# Interface substitutions in a minibinder against a PaaI family thioesterase

The target was a PaaI family thioesterase from Parahaliea. The site consisted mainly of β-strands and their adjoining loops, with a helix at one edge.

Target sequence: MIDYHKEYGHLSGLERMRLFERDVEARFGMAANLGYEVASIAEGSVVYIYTPQESHINLIGGVHGGALASLLDTAMGGAAMTTLAPGERHTIVDLAVKFLRSLRQGDPDVSVEASVEHRGRRLGTVTGRILSADGKLIASGTATAMIL

Starting minibinder (93 residues): GVSEYFDDSSIEKLKRIAARFYKQNKEGFVKAFLKNALPEDREEIKELLEGALGSEEAFAKASVEAAAIIVKNRKMDPEEVKAALVISYFSQN

In silico complex, binder last:
């Protein structure tokens, strides 16, 4: 397997994100499990669409908080990636999530929106939200990205 | 045409999104377009989308055309338009 940084490190993070999202079949791990649709990728922001899935349901029929947290983490990490210069890498070093409303299997799709709040030289701060089809806040999150 | 503002991957993605929203709340997606269009473009965009409400495929095609009108006339980044449409669809209060 080719080292992704060796192969793609010459691209900006925005270019890397757009390249990665074009091939849904190449997704693996958590991204493949979550199955979100990428609606847009722009500098400092991403918008995904998530369909509640049976495999993500907790014991009482709600979408598991871990799945919501993973959606936020993925979106916020993606938003942070879009701000990287060629040669830069990042890693998320903290994640805080608030769960405000339940989401159940059979509910309409939700948006997962993430944006960079501040991008410094070594650190970036990111925020994210999950909104229901009628605009209600399902969950919100914050994270810090370390720029390497 | 639309290829002046969207590459093939973006066209297909926007069609998929439009087809998804057609099934769930097509009138809501029309409202999202009108919210993001310049006032002078709203009647054209409304006519285009409402003329396509009878077919998921037609609606998806019309959605790409309507998005291109917004990109062209608002002089916005195509990715910003896609984001605005989806955000507006999910902000219906």

None of these binders was made or assayed, and all structures and outcomes are computational predictions.

In the starting model, the binder engaged the site through helices 1 and 5. Binder residues I17, F21, V86, I87 and F90 covered a nonpolar patch formed by target A39, V47 and I49. Around this patch, binder K13, R16 and R20 formed salt bridges with the acidic target residues E21, E37 and D109. Binder Q24 was hydrogen-bonded to target D109, and binder E79 to the backbone of target I41. Each candidate was derived from, and compared with, the current lead, which was initially the starting design.

## Candidate 1: S91->N

The substitution S91->N left the ranking about the same. In a binder loop just after helix 5, serine had grazed target G135, and asparagine made similarly faint contact with target E113 and L131. Exchanging small polar side chains at such a loosely engaged position probably changed little. The starting design remained the current lead.

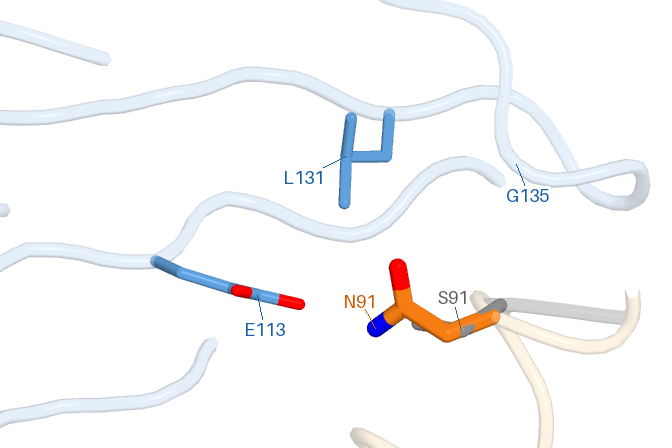
Binder S91->N near target E113, L131 and G135, with the old side chain in gray, the new one in orange and target residues in blue. In every panel, a dashed line is a polar contact in that particular model; only those that persist from model to model count as bonds in the text.

## Candidate 2: I17->V, F90->M and N93->S

With I17->V, F90->M and N93->S, the binder ranked worse than the current lead. It could not be placed reliably on the target, so its new contacts were unknown. In the lead, binder I17 in helix 1 lay against target A39 and I49, while binder F90 in helix 5 nestled among target I49, D109, V110, S111 and A133. Binder loop residue N93 only skimmed target D134.

Valine is shorter than isoleucine, and methionine lacks the flat, rigid ring of phenylalanine, so poorer nonpolar packing was a plausible cause. No single substitution could be blamed, and none was kept.

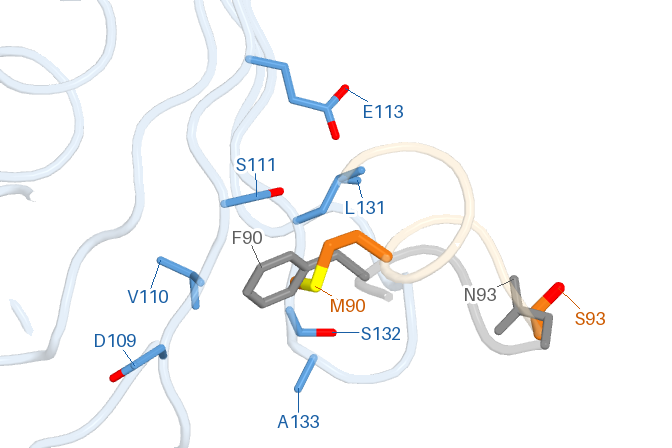
Binder F90->M and N93->S with target D109, V110, S111, E113, L131, S132 and A133.

## Candidate 3: K13->R, K75->G and I87->R

The combination of K13->R, K75->G and I87->R outperformed the current lead in silico. In helix 1, binder K13 had formed a salt bridge with target E21, whereas arginine rested against target V38. Binder loop position 75 had no persistent target contact as either lysine or glycine.

In helix 5, binder I87 had leaned on target V47. Its arginine replacement hydrogen-bonded to target S45 and lay along target E113, forming a salt bridge with it. A long cationic side chain seemed well suited to this boundary between nonpolar and acidic surface, although this candidate alone could not assign the credit. All three substitutions were carried forward.

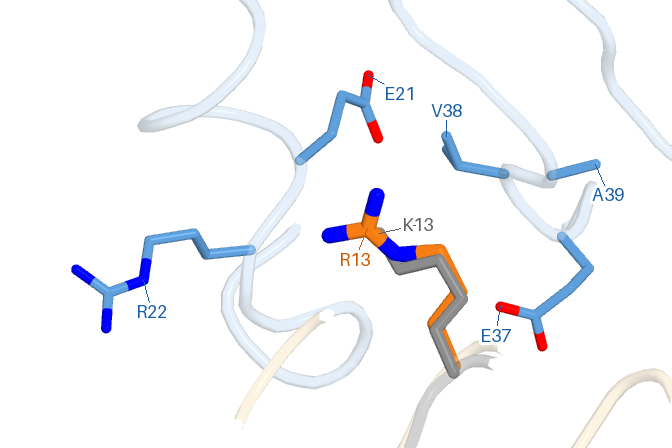
Binder K13->R with target E21, R22, E37, V38 and A39.

## Candidate 4: S9->F and K82->L

Introducing S9->F and K82->L made the design far more likely to bind, by the model. Binder S9 in helix 1 had scarcely reached target R22, but phenylalanine settled against both E21 and R22 on the target helix. These charged residues have aliphatic stems that can support an aromatic ring.

Binder position 82 in helix 5 stayed in marginal contact with target A39 and S40. Elsewhere, binder R20 recovered contacts seen in the starting model: its salt bridge with target E37 and its packing against target I49 and D109. The added aromatic surface was the more visible explanation for the gain, but a contribution from leucine could not be excluded. This candidate became the current lead.

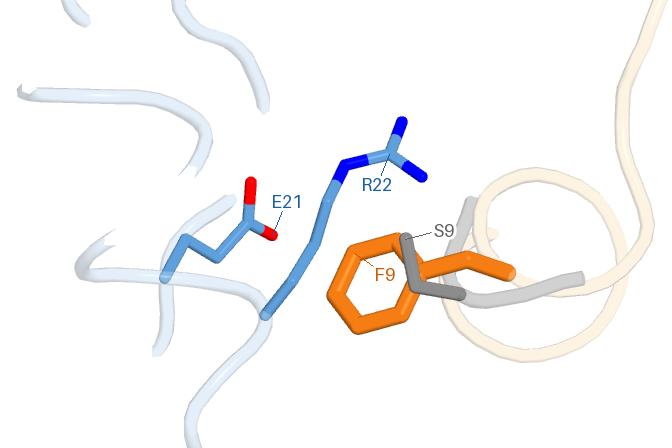
Binder S9->F with target E21 and R22.

## Candidate 5: Q24->L, E80->K and A83->M

The candidate carrying Q24->L, E80->K and A83->M ranked far worse, and no dependable complex was obtained. In the lead, binder Q24 in helix 1 lay against target P108 and D109, hydrogen-bonding to the side chain and backbone of the latter. A leucine side chain cannot form such bonds.

In helix 5, binder E80 had no lasting target contact, and binder A83 lightly touched target S40 and V47. Lost hydrogen bonds, the charge reversal and the added bulk could each have contributed. The current lead was retained.

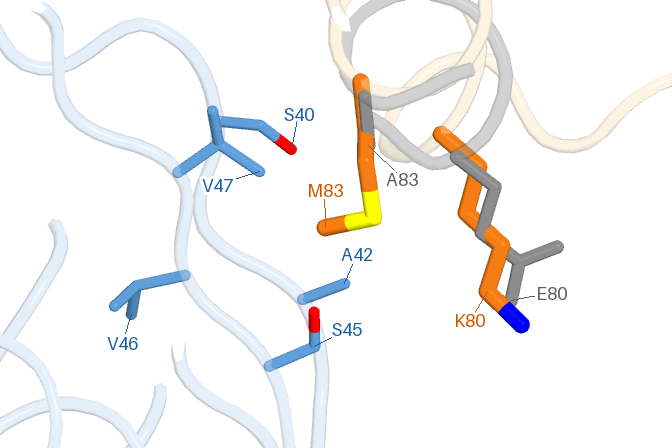
Binder A83->M and E80->K with target S40, A42, S45, V46 and V47.

## Candidate 6: R20->W and A83->V

Together, R20->W and A83->V underperformed in silico by a wide margin, leaving the binding mode unresolved. Binder R20 in helix 1 had formed salt bridges with target E37 and D109, hydrogen-bonded to target T51 and lain across target I49. Tryptophan offers nonpolar surface but no positive charge, which probably made it a poor match for this acidic region.

Valine also added a branched side chain in helix 5, where binder A83 had just reached target S40 and V47. The effects could not be separated, and both substitutions were discarded.

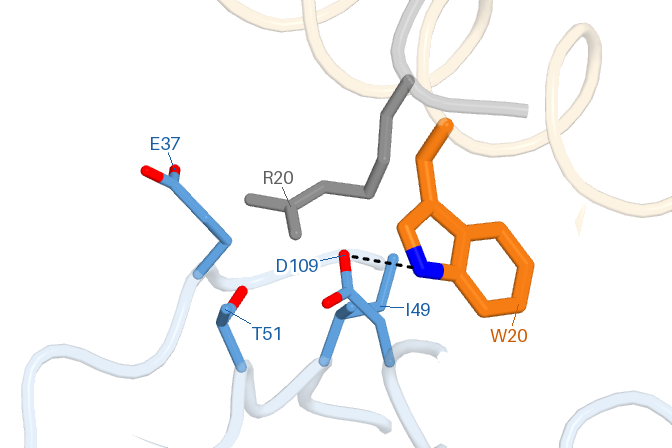
Binder R20->W with target E37, I49, T51 and D109.

## Candidate 7: D7->H, D77->E and F90->L

By the model, D7->H, D77->E and F90->L gave a design far less likely to bind. In the binder's loops, D7 had formed a salt bridge with target R22, and D77 had brushed target R18. Neither replacement held a steady contact. In helix 5, binder L90 still met target D109 and S111, but lacked the ring's contacts with target I49, V110 and A133 and the backbone hydrogen bond to target G135.

Helix 1 was affected too. Binder F9 lost its packing against target E21, as did binder R20 against target I49 and D109. Meanwhile, binder R13 gained contact with target V38, and binder R16 paired with target E21. The pattern suggested a less well seated binder, without identifying which substitution was responsible. None was carried forward.

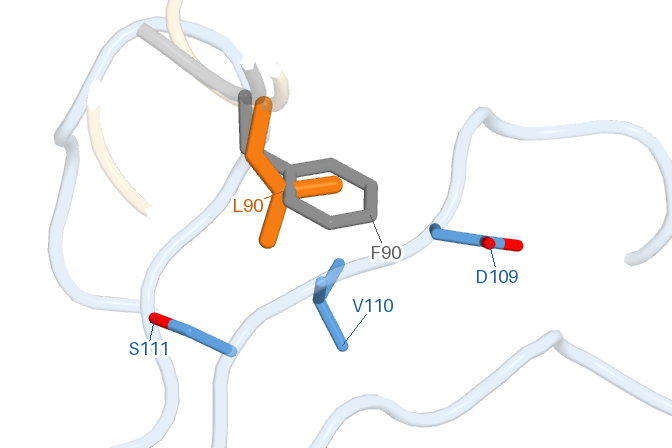
Binder F90->L with target D109, V110 and S111, the old binder superposed on the new pose.

## Candidate 8: A83->M

On its own, A83->M ranked worse than the current lead. Alanine in binder helix 5 had made only light contact with target S40 and V47, whereas methionine spread over target S40, I41, S45, V46 and V47. Binder E79 also came close to the like-charged target E21.

More contact therefore did not mean a better design. A small residue here may let the helix sit more favorably against the strands, which would also fit candidates 5 and 6. Alanine was kept.

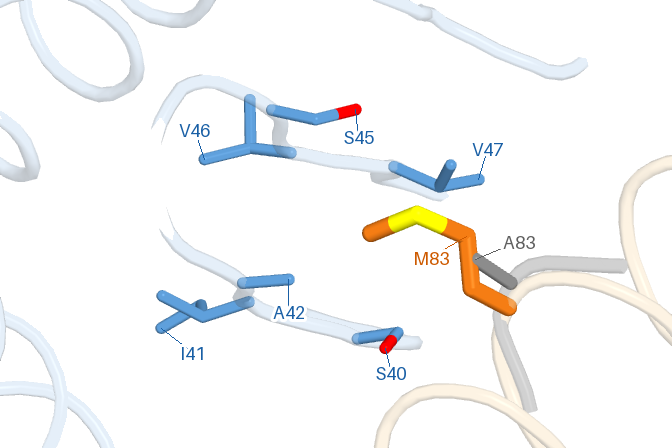
Binder A83->M with target S40, I41, A42, S45, V46 and V47.

## Candidate 9: D77->W

The single substitution D77->W greatly underperformed in silico. The aspartate in this binder loop had only grazed target R18, and tryptophan found no stable partner on the target. Removing a negative charge near that arginine may have mattered, but the contacts did not explain so large a drop. The current lead was unchanged.

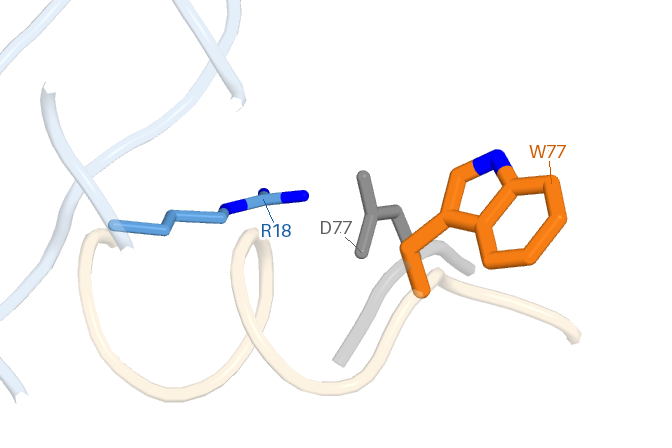
Binder D77->W with target R18.

## Candidate 10: E79->S, L82->Y and R87->D

Combining E79->S, L82->Y and R87->D, all in binder helix 5, produced a far worse ranking. The position of this candidate on the target was uncertain. In the lead, binder E79 had hydrogen-bonded through its backbone to target S40, and had also bonded to the backbone of target I41 while resting against that residue. Binder L82 had been at the fringe of target A39 and S40, and binder R87 had engaged target S45, V47 and E113.

Aspartate at position 87 would be expected to repel target E113. However, the shorter reach of serine and the bulk of tyrosine were also possible causes. The set was not retained.

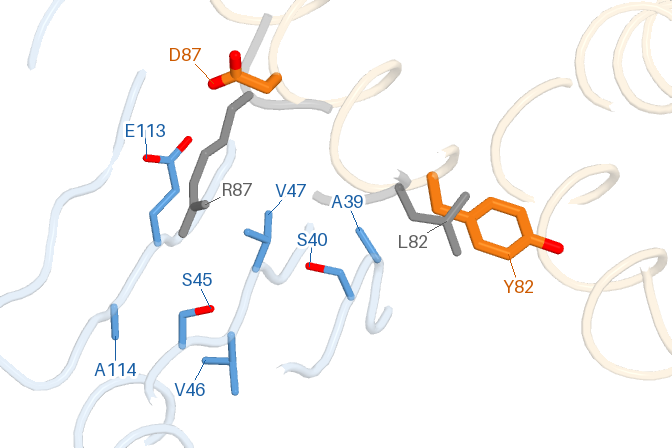
Binder R87->D and L82->Y with target A39, S40, S45, V46, V47, E113 and A114.

## Candidate 11: R13->K

The reversion R13->K made the design more likely to bind, by the model. In the current lead, binder R13 in helix 1 now formed a salt bridge with target E21, lay against target A39 and hydrogen-bonded to that residue's backbone. Lysine made the same interactions.

The only new feature was the approach of binder E79 to the like-charged target E21, so the contacts did not account for the improvement. That approach had also appeared in candidate 8, making it a doubtful explanation for the decline there. This candidate became the current lead.

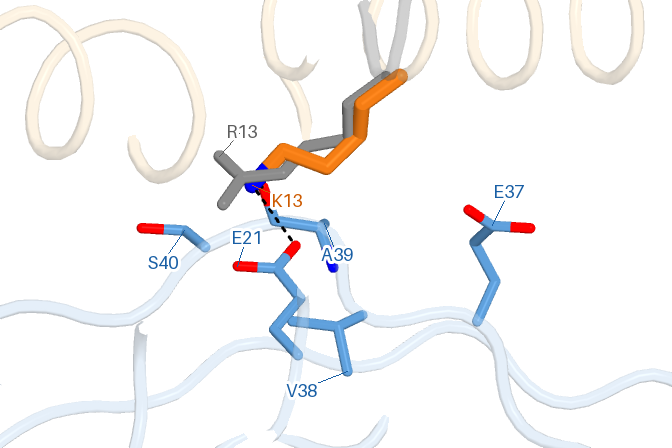
Binder R13->K with target E21, E37, V38, A39 and S40.

## Candidate 12: F9->S and Q92->K

The pair F9->S and Q92->K underperformed the current lead in silico. Serine at binder position 9 kept only a glancing contact with target R22, in place of the ring's packing against target E21 and R22. In the binder's terminal loop, Q92 had skimmed target D134 and G135, and lysine sat more closely against G135.

Elsewhere, binder E79 gained packing against target S40 and I41, while binder D77 lost a salt bridge that it made with target R18 in this lead. The result was consistent with a useful role for F9, though it did not isolate one. Neither substitution was adopted.

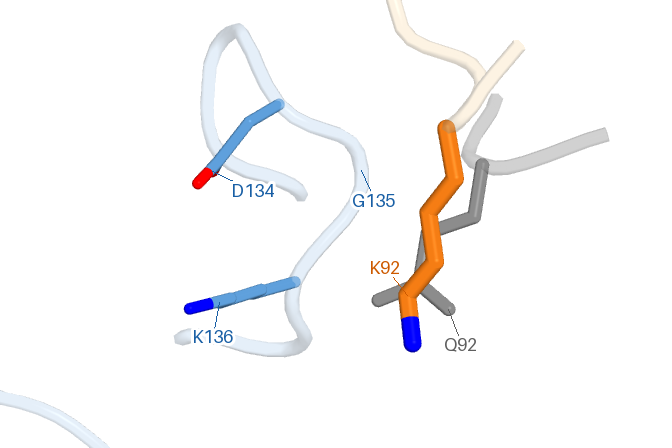
Binder Q92->K with target D134, G135 and K136.

## Candidate 13: F9->S and R87->I

Restoring starting residues through F9->S and R87->I left the design ranked far worse. Binder S9 hydrogen-bonded to target R22, but the aromatic packing against the target helix was gone. Binder I87 kept contact with target V47 while losing the interactions with target S45 and E113.

Candidate 12 shared F9->S and had fallen less, which suggested that the polar contacts of R87 mattered, although Q92->K complicated the comparison. The current lead kept F9 and R87.

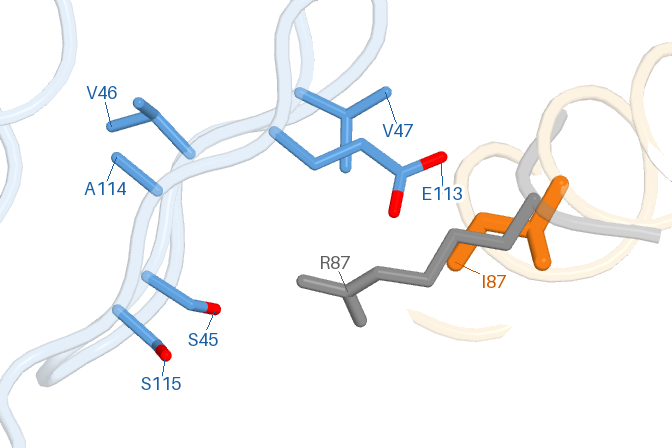
Binder R87->I with target S45, V46, V47, E113, A114 and S115.

## Candidate 14: G75->K

With G75->K, the design was about as likely to bind as the current lead, by the model. Neither residue in this binder loop made sustained contact with the target. Glycine had therefore probably been incidental in candidate 3, and together with candidate 11 this pointed to I87->R as the likely source of that gain. The lead retained G75.

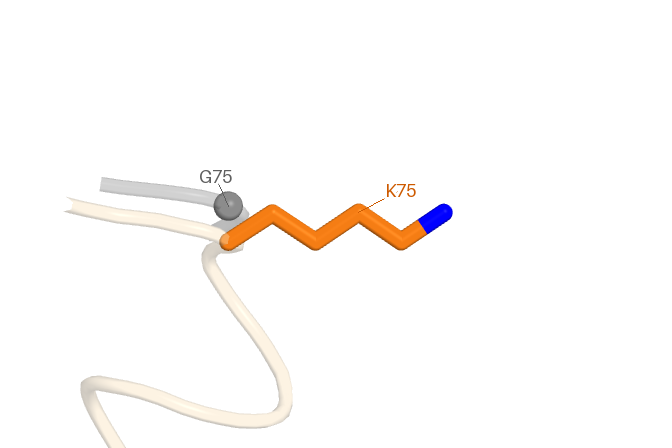
Binder G75->K, with no target residue near enough to be drawn.

## Candidate 15: L82->I and Q92->N

The substitutions L82->I and Q92->N performed on a par with the current lead in silico. In helix 5, binder I82 rested against target A39, where leucine had only brushed target A39 and S40. Binder N92 gave up the faint loop contacts that glutamine had made with target D134 and G135. These conservative changes at the periphery appeared to be tolerated, but were not carried forward.

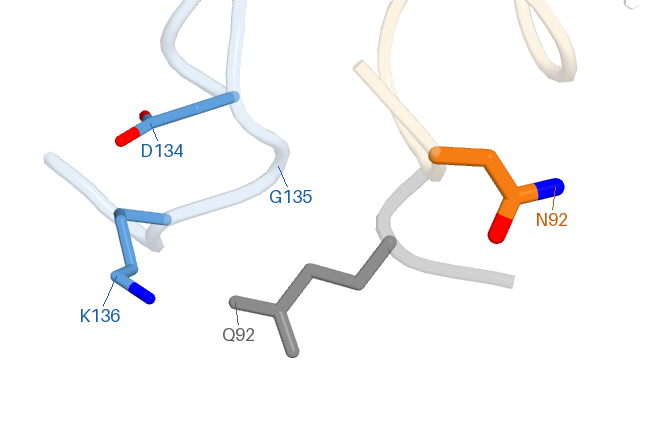
Binder Q92->N with target D134, G135 and K136.

## Final design: S9->F, K75->G, K82->L and I87->R

Candidate 11 was the best design overall. It ranked far better than the starting minibinder, and its interface was predicted with confidence.

Final sequence: GVSEYFDDFSIEKLKRIAARFYKQNKEGFVKAFLKNALPEDREEIKELLEGALGSEEAFAKASVEAAAIIVKNRGMDPEEVLAALVRSYFSQN

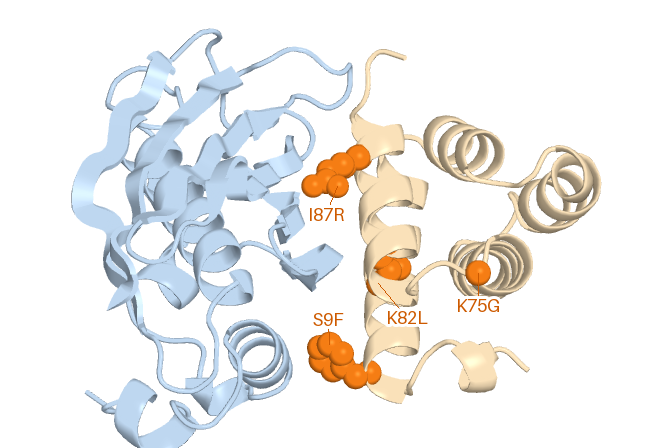
The final complex, with the target in pale blue, the binder in pale orange and side chains that differ from the start as orange spheres.

## What the predictions favored at this site

The predictions favored a nonpolar center, with binder I17, F21 and V86 covering target A39, V47 and I49. Aromatic residues flanked it: binder F90 reached from target I49 to A133, and binder F9 lay over target E21 and R22. Support for these positions came from modelled contacts and combined substitutions, not from isolated changes.

Around the center, the favored charges complemented the target. Binder K13, R16, R20 and R87 met target E21, E37, D109 and E113, with lysine preferred over arginine at position 13. Arginine appeared to suit positions 20 and 87, where it supplied both packing and polar bonds. Acidic binder D7 and D77 faced target R22 and R18, respectively, while binder Q24 and E79 provided hydrogen bonds to target D109 and to target S40 and I41.

The clearest changes to avoid were methionine in place of the small binder A83 and tryptophan in place of binder D77, each disfavored alone. The predictions also disfavored every combination that replaced binder F9, R20, Q24, R87 or F90. Binder positions 75 and 91 tolerated the alternatives tried, and positions 82 and 92 accepted conservative changes, all without a predicted gain in binding.